Notebook: a minibinder against a Class I SAM-dependent methyltransferase

The target is a Class I SAM-dependent methyltransferase from Pseudomonadota, and the sequence used here may be one domain of it. Enzymes of this class transfer a methyl group from S-adenosylmethionine to their substrates.

Target sequence: MGFSPDWLALRDPADRAARDRALLQRAATAAGPAPLVVDLGCGTGATWRALAPLLPEGTRWRLVDNDPALLEIAKANVGATADCVVADLAGIDALPLQGATLITASALLDLMPEAWLSAFAARVQAPFYAALSYDGRMEWAPPDDRDGAVTAAFNRHQRGDKGLGPALGPDAADRAEAHFTARGFAVHRADSPWRIGPDMAALQRELTHGIAMAAGETGLPDAERWGRDRDDAADRTSCIVGHVDFLALPPPRPEETPDVRH

The binder is a minibinder of 82 residues, and two of its helices, helix 1 and helix 2, face the target.

Starting design: SERRRYNIWRFEQLYGFPKQSPRLREIFIAMVRLFIELGGDPDFDEKLEEFFDIAEDFIDAGGTDKEELADQLQDILDEILS

Folding the sequences together gives this model.
Amino acid sequence: MGFSPDWLALRDPADRAARDRALLQRAATAAGPAPLVVDLGCGTGATWRALAPLLPEGTRWRLVDNDPALLEIAKANVGATADCVVADLAGIDALPLQGATLITASALLDLMPEAWLSAFAARVQAPFYAALSYDGRMEWAPPDDRDGAVTAAFNRHQRGDKGLGPALGPDAADRAEAHFTARGFAVHRADSPWRIGPDMAALQRELTHGIAMAAGETGLPDAERWGRDRDDAADRTSCIVGHVDFLALPPPRPEETPDVRH
Amino acid sequence: SERRRYNIWRFEQLYGFPKQSPRLREIFIAMVRLFIELGGDPDFDEKLEEFFDIAEDFIDAGGTDKEELADQLQDILDEILS
């Protein structure tokens, strides 16, 4: 998804409304009584806004992003408990995960390749909460006969090489479940769809513009006209964009369980 | 505070614009860092308002001369650091 100056602000209400509240609470509980939350790809601090009200006062945050301007804004939001790390998320070995009692990532997994996800899952030793992973489903009301072909083209584009090899795209939650389950984690999922009404026409226009561009890049002939028609109708159209929230809980370690004998 | 939250929101609204110029990006980062250290000081807050006025007016007018904008914003940083 491309950035515009308004994109983060436009999507924020939809993101907040979409996060599954039960899974969010469960992630907060899993962080324990003295949390250190490591937020990967933190942006301006959207995960902090969602999760901090559910965590103890004094919770420490390690904010990780490759954009130092975003990190400065996130630090201004979070305050003195934030430690900021500029890092390229592709570098698994350099990710600053040590000491984390909860690792978080929002709107990240669908951008990453399978090899990254496999290596990442091998390094995680704490609860991992990943929100708002695109799941490949989009629905408009009223529908258009072209919607299915545009969605399919967009999903092919989302699996394309974004510089790190083929991205997981709409497969992200399923592949994350497979990798974490294979490593003994208990995995929990919840649907977290964006529900975009006509009252969010600006967000809908940005979204359908990006979808039309991506679909057109795959060679779909109708993509540009579909995009114009959706733009024209945005203030009288509703849209659902499928997302999944994901929580992986590590198995109990034998050394952490008291040795009790009969 | 409410004023602090409002100024953070203004930075959030301006975030994407500096990405179009490496020089503007560095200036933006520097001003956020100064805001973290000095926000609430009346002299700093006056300069911060001047910074926002210049950047917001440029965007609202559809301005295109990013080097002129960078010169103006750099002058504000220089005054703060003098």

Everything below, shapes and outcomes alike, is computed from predicted structures and judged at the modelled interface; nothing is measured.

In the starting pose, helix 1 of the binder places I8 against the target's A76 and N77. E12 forms a salt bridge with target R49, hydrogen-bonds to N77 and touches I73. Y15 hydrogen-bonds to target D67 and lies against D67, A69, L70 and I73. On helix 2, R25 forms a salt bridge with D67, F28 covers A69 and I73, and I29 rests on P68 and A69. V32 and R33 both meet E72, R33 through a salt bridge, and I36 sits over K75 and A76. The site is thus a mix of small or greasy target residues and charged ones. Each candidate below is the current parent plus one or two swaps.

The first candidate changes helix 1 of the binder at position 13, glutamine to threonine. Q13T is predicted to be unfavorable for binding, by a wide margin, and the parent stays. In the parent, Q13 makes only light contact with the target's P5 and A9. With T13 the model no longer settles on a trustworthy pose, so there are no new contacts to read. Losing such a slight touch doesn't explain so large a drop.

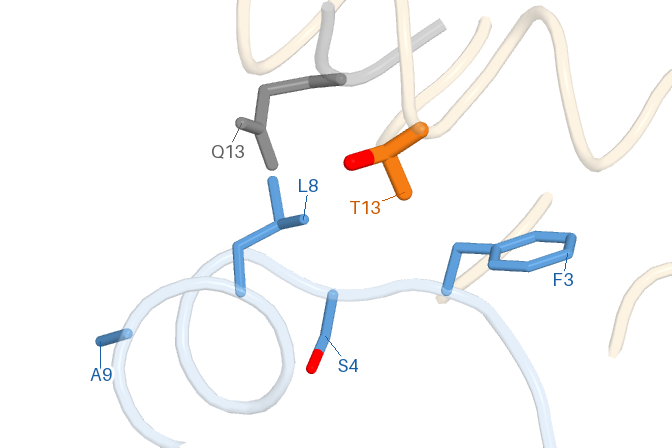
Close-up of Q13T, with the old side chain in gray, the new one in orange and the target's F3, S4, L8 and A9 in blue. Only one of the repeated predictions is pictured each time, with dashes for its possible hydrogen bonds; the text goes by what most predictions agree on, which may be fewer bonds.

The next candidate carries two swaps on helix 1, R5S and I8Q. Affinity annotation (R5S, I8Q): a large predicted decline from the parent, which is kept. R5 has no lasting contact with the target, while I8 lies against A76 and N77. The new pair gives no reliable placement. Glutamine is polar where isoleucine is greasy, which may hurt beside A76, but the two swaps come together and neither can be blamed alone.

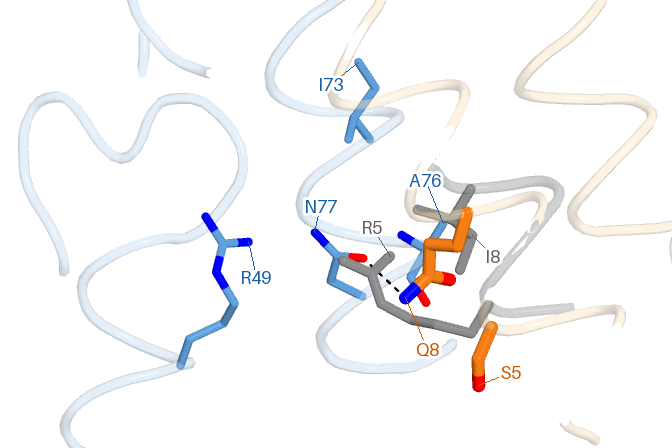
Close-up of I8Q and R5S, with the target's R49, I73, A76 and N77.

Next comes E12L, again on helix 1. The E12L mutation is predicted to compromise affinity for the target badly, and the parent carries on. E12 holds a salt bridge with target R49 and a hydrogen bond to N77, and it also touches I73. Leucine has neither charge nor polar group, so it can replace neither polar contact. That loss is the likely reason, though the model offers no dependable pose in which to check it.

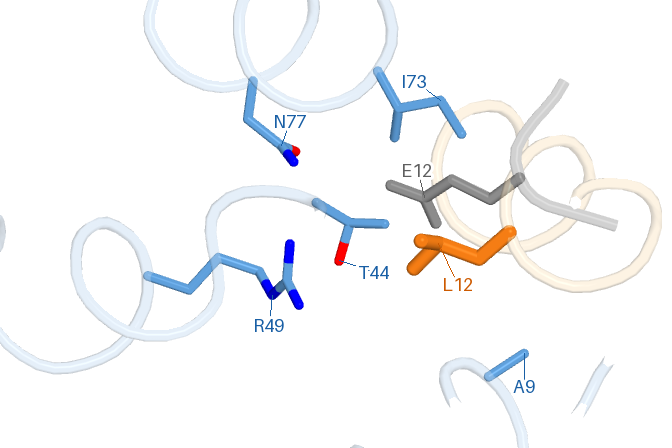
Close-up of E12L, with the target's A9, T44, R49, I73 and N77.

Another double candidate pairs Y15F on helix 1 with F28M on helix 2. Carrying Y15F and F28M, the binder forms a predicted interaction with the target that is much weaker than the parent's, so the parent remains. Y15 hydrogen-bonds to target D67 and lies against D67, A69, L70 and I73; F28 covers A69 and I73. Phenylalanine lacks the hydroxyl needed for that hydrogen bond, and methionine gives up an aromatic ring. Either could contribute, but the pair doesn't separate them, and the pose is too uncertain to help.

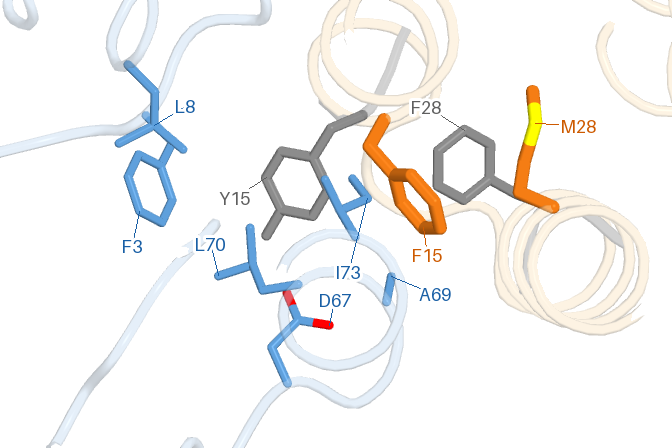
Close-up of Y15F and F28M, the variant laid onto the earlier design's pose, with the target's F3, L8, D67, A69, L70 and I73.

The following candidate is K19R, near the end of helix 1. The K19R variant shows reduced predicted binding to the target, and the parent is unchanged. K19 has no lasting target contact in this parent, and the swap keeps the positive charge. With R19 the model loses its confidence in the pose. The contacts don't say why.

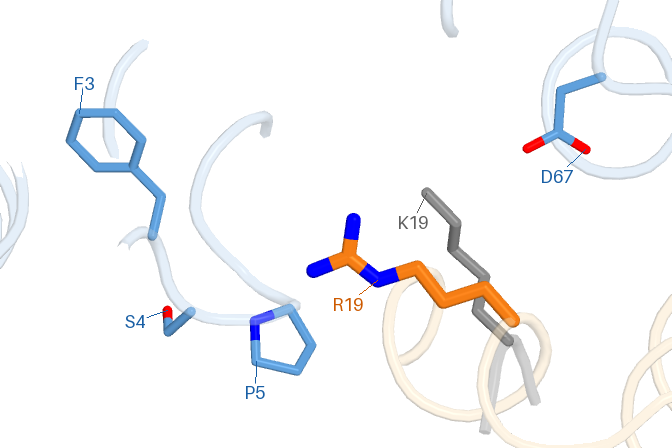
Close-up of K19R, with the target's F3, S4, P5 and D67.

At position 36 on helix 2, isoleucine gives way to asparagine. Binder with I36N: a stronger predicted hit than the parent, and so the new parent. I36 rests on the target's K75 and A76. N36 still touches A76, but now hydrogen-bonds to E72, both to its side chain and to its backbone. Nearby, binder residues F11 and V32 also come to rest on I73. A polar side chain probably suits this spot because it can answer E72, which isoleucine cannot.

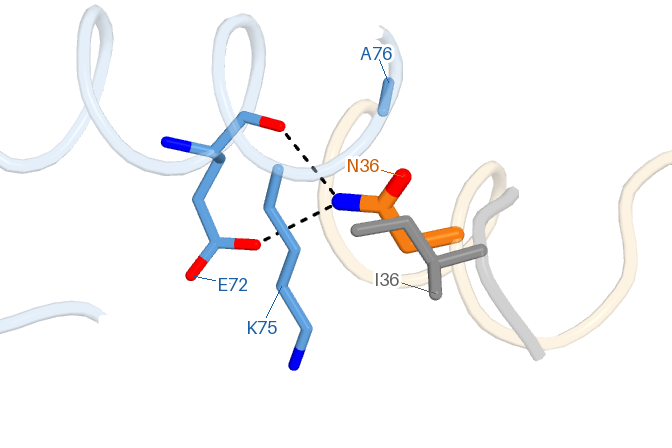
Close-up of I36N, with the target's E72, K75 and A76.

On this parent, the next candidate is R25H on helix 2. R25H is predicted to be neutral for binding, and the parent stays. R25 forms a salt bridge with target D67; H25 makes a hydrogen bond to D67 instead. Elsewhere, binder I8 loses its contact with N77. One polar link to D67 replaces another, which fits the lack of change.

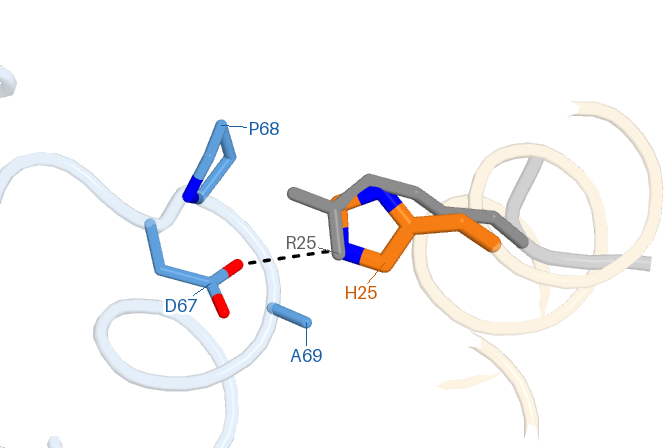
Close-up of R25H, with the target's D67, P68 and A69.

The same position is tried with tyrosine, R25Y. Affinity annotation (R25Y): a large predicted improvement over the parent, so Y25 is carried forward. The salt bridge from R25 to target D67 goes, and Y25 hydrogen-bonds to D67 while its ring lies against A69. Histidine kept a polar link to D67 without touching A69, so the likely gain is in doing both at once.

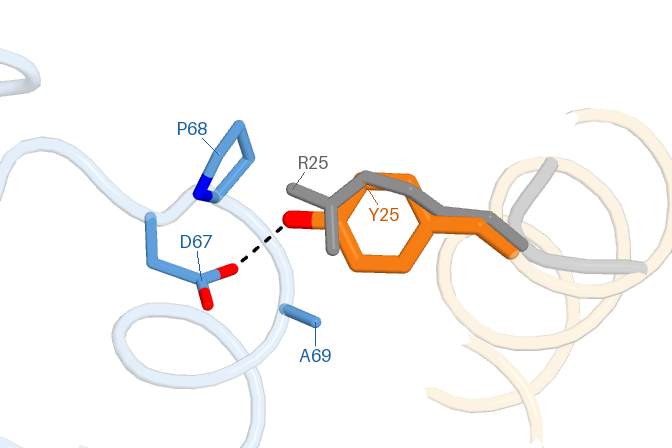
Close-up of R25Y, with the target's D67, P68 and A69.

Position 25 changes once more, from the new tyrosine to phenylalanine. The Y25F mutation is predicted to compromise affinity for the target severely, and the parent keeps its tyrosine. F25 still lies against target A69, but the hydrogen bond to D67 is gone. The two side chains differ only by a hydroxyl, so its loss is the probable cause: the ring alone isn't enough here.

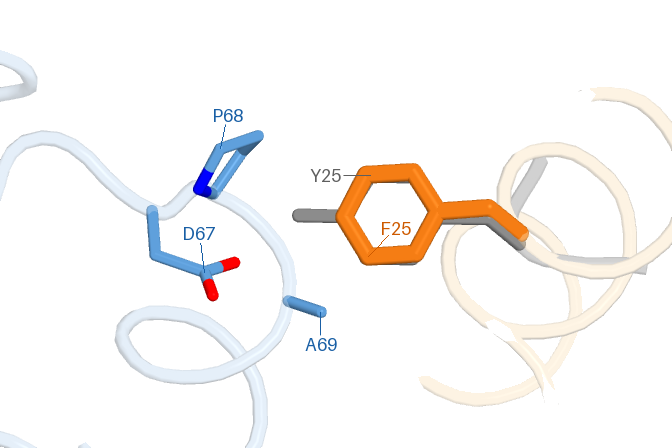
Close-up of Y25F, with the target's D67, P68 and A69.

A double candidate on helix 1 joins Y6E and P18M. Carrying Y6E and P18M, the binder forms a predicted interaction with the target that is stronger than the parent's, and both swaps are carried forward. Neither position has a lasting target contact before or after. The one listed change is a loss, as Y15 no longer touches I73. The contacts therefore don't explain the gain, and nothing shows which swap brings it.

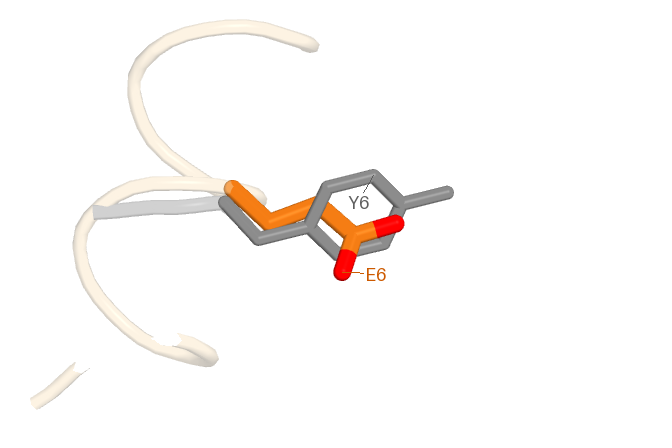
Close-up of Y6E, where no target residue is close enough to be drawn.

Back on helix 2, the next candidate is N36K. The N36K variant shows reduced predicted binding to the target, and N36 stays in the parent. N36 hydrogen-bonds to the side chain and backbone of target E72 and touches A76. K36 forms a salt bridge with E72 and reaches both K75 and A76, while binder Y25 gains a hydrogen bond to the backbone of A69. On paper that looks like a fair trade. One possible cost is lysine's positive charge lying against K75, which is also positive.

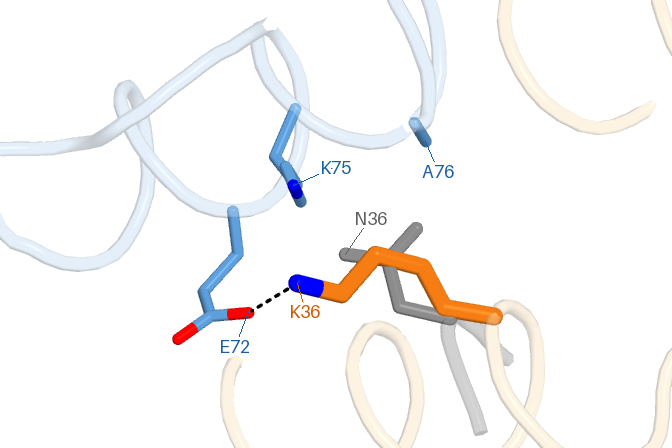
Close-up of N36K, with the target's E72, K75 and A76.

R33N is next, also on helix 2. Binder with R33N: a weaker predicted hit than the parent, which is retained. R33 lies against target E72 and forms a salt bridge with it. N33 still touches E72, but asparagine is neutral, so the charge pairing is gone. That is the likely reason for the decline.

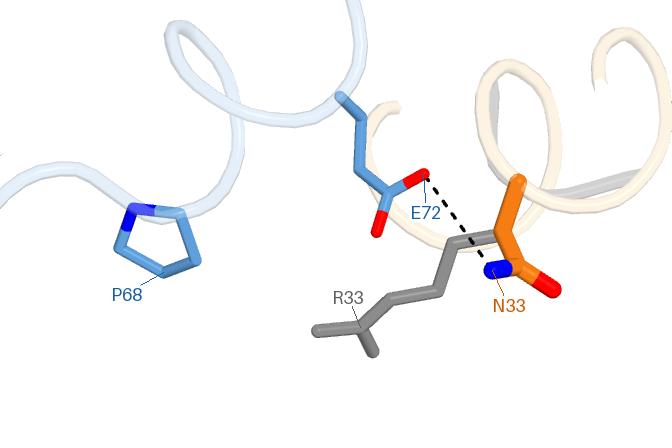
Close-up of R33N, with the target's P68 and E72.

The same swap returns with a partner, as F11M and R33N. The pair is predicted to be unfavorable for binding, with a large drop, and the parent holds. M11 touches target I73, just as F11 does, and N33 again touches E72 without a salt bridge. R33N alone, on the same parent, costs less than the pair does. This hints that F11M adds a cost of its own, perhaps through the lost aromatic ring, though the listed contacts don't show it.

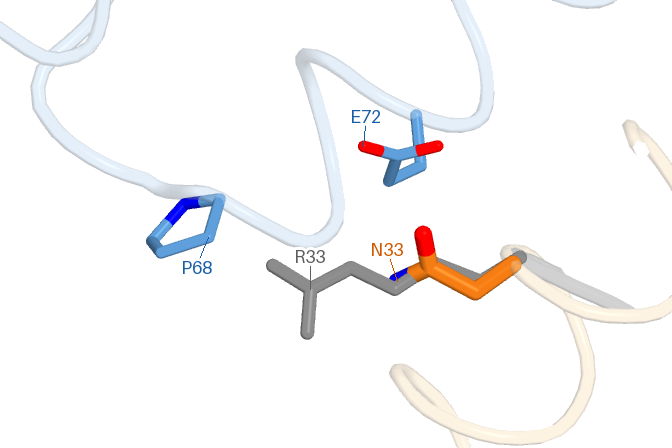
Close-up of R33N from the pair, with the target's P68 and E72.

Lysine is tried at position 33 as well. Affinity annotation (R33K): no predicted departure from the parent, which stays as it is. K33 still lies against target E72, though the salt bridge is no longer listed. Lysine keeps the positive charge that asparagine lacks, so a positive side chain near E72 may matter more than the exact contact.

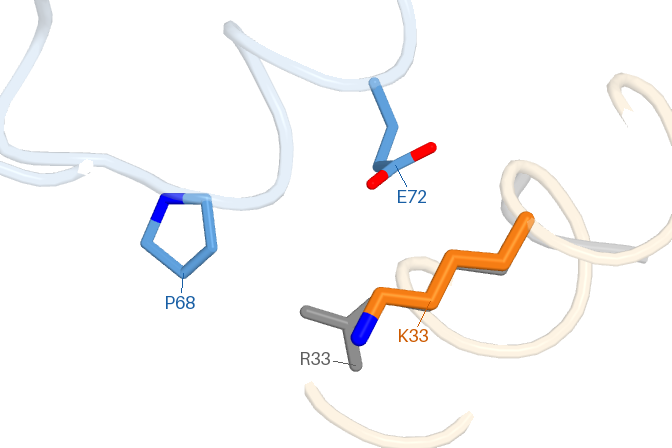
Close-up of R33K, with the target's P68 and E72.

On helix 1, the next candidate is Y15N. The Y15N mutation is predicted to compromise affinity for the target strongly, and Y15 remains in the parent. In this parent, Y15 lies against the target's L8, D67, A69 and L70 and hydrogen-bonds to D67. N15 only grazes A69, L70 and I73, with no hydrogen bond. Asparagine is small and has no ring, so it probably can't fill the space tyrosine covers.

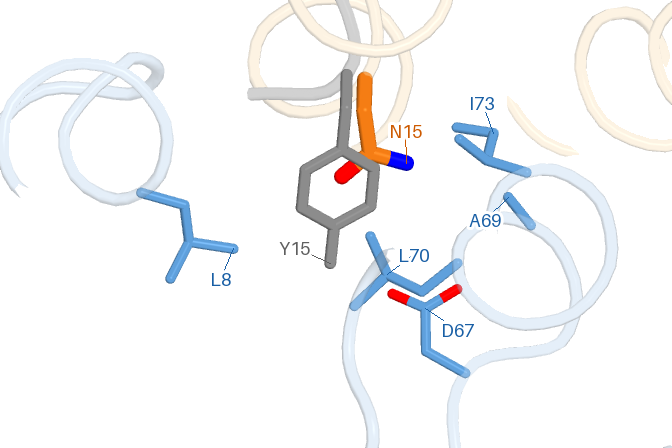
Close-up of Y15N, with the target's L8, D67, A69, L70 and I73.

I8A trims the side chain at position 8 on helix 1. Carrying I8A, the binder forms a predicted interaction with the target that is weaker than the parent's, and I8 is kept. I8 rests on target A76 and N77, whereas A8 has only faint contact with I73, A76 and N77. Binder E12 gains a hydrogen bond to T44, while R4 loses one to the backbone of A76. Alanine is probably too small to cover this patch.

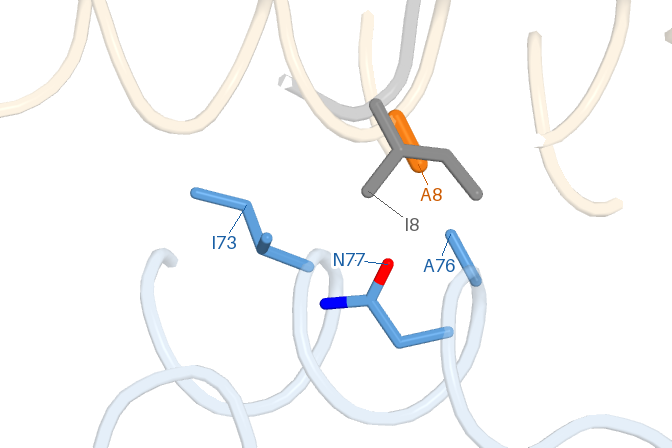
Close-up of I8A, with the target's I73, A76 and N77.

Position 8 is also tried with threonine, I8T. The I8T variant shows unchanged predicted binding to the target, and the parent stands. T8 still rests on target A76 but gives up N77, and R4 again loses its hydrogen bond to the A76 backbone. Since that loss also occurs with I8A, it is unlikely to account for the weaker result there. Threonine's greater bulk is the likelier difference.

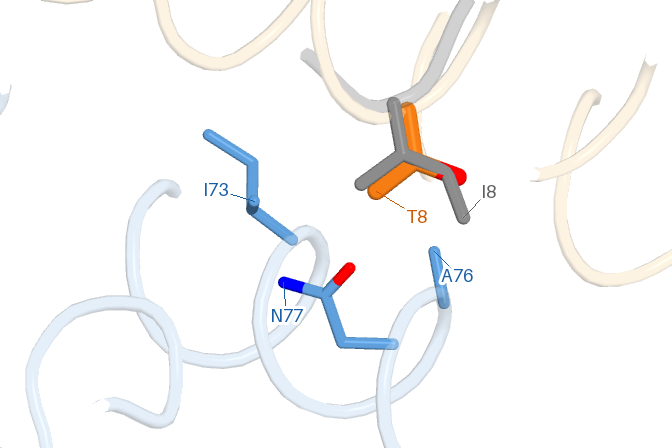
Close-up of I8T, with the target's I73, A76 and N77.

The best design overall is the parent that came out of the Y6E and P18M candidate. It differs from the start by I36N, R25Y, Y6E and P18M, and is predicted to be far better than the starting design.

Final design: SERRRENIWRFEQLYGFMKQSPRLYEIFIAMVRLFNELGGDPDFDEKLEEFFDIAEDFIDAGGTDKEELADQLQDILDEILS

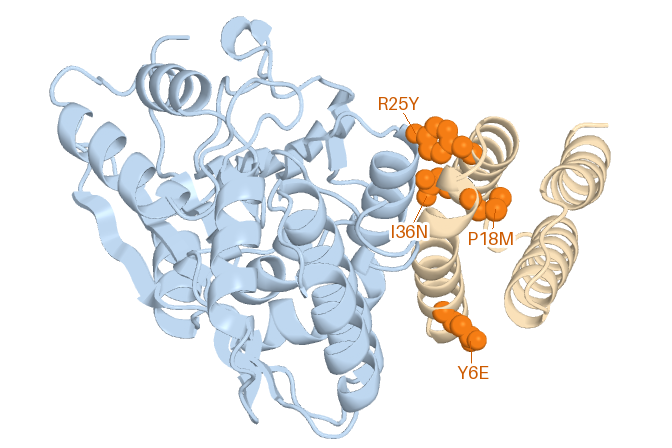
The whole final complex, with the target in pale blue, the binder in pale orange and the side chains that differ from the start as orange spheres.

What the predictions favor for this target is a binder that satisfies its charged residues while covering the small and greasy ones between them. Target D67 wants a hydrogen bond from an aromatic side chain that also covers its neighbors. Tyrosine does this at 25, where phenylalanine falls far short and histidine or arginine gives less. Tyrosine is also the side chain to keep at 15, since asparagine there is much worse; phenylalanine was tried only alongside F28M, so its own effect is open.

Target E72 wants a positive side chain at 33, either arginine or lysine, and asparagine at 36. Isoleucine and lysine both do worse at 36, so a salt bridge to E72 is no guarantee of a gain. Target R49 and N77 favor glutamate at 12, and leucine is to be avoided. Around A76, position 8 needs moderate bulk: isoleucine or threonine serves, alanine is too small, and glutamine is doubtful, having been tested only with R5S. Over A69 and I73, the aromatic residues F11 and F28 look worth keeping, though methionine was tried at each only alongside another swap.

Some lessons come without a mechanism. Q13 and K19 are best left alone, although their contacts don't say why, and Y6E with P18M helps as a pair for reasons the interface doesn't show.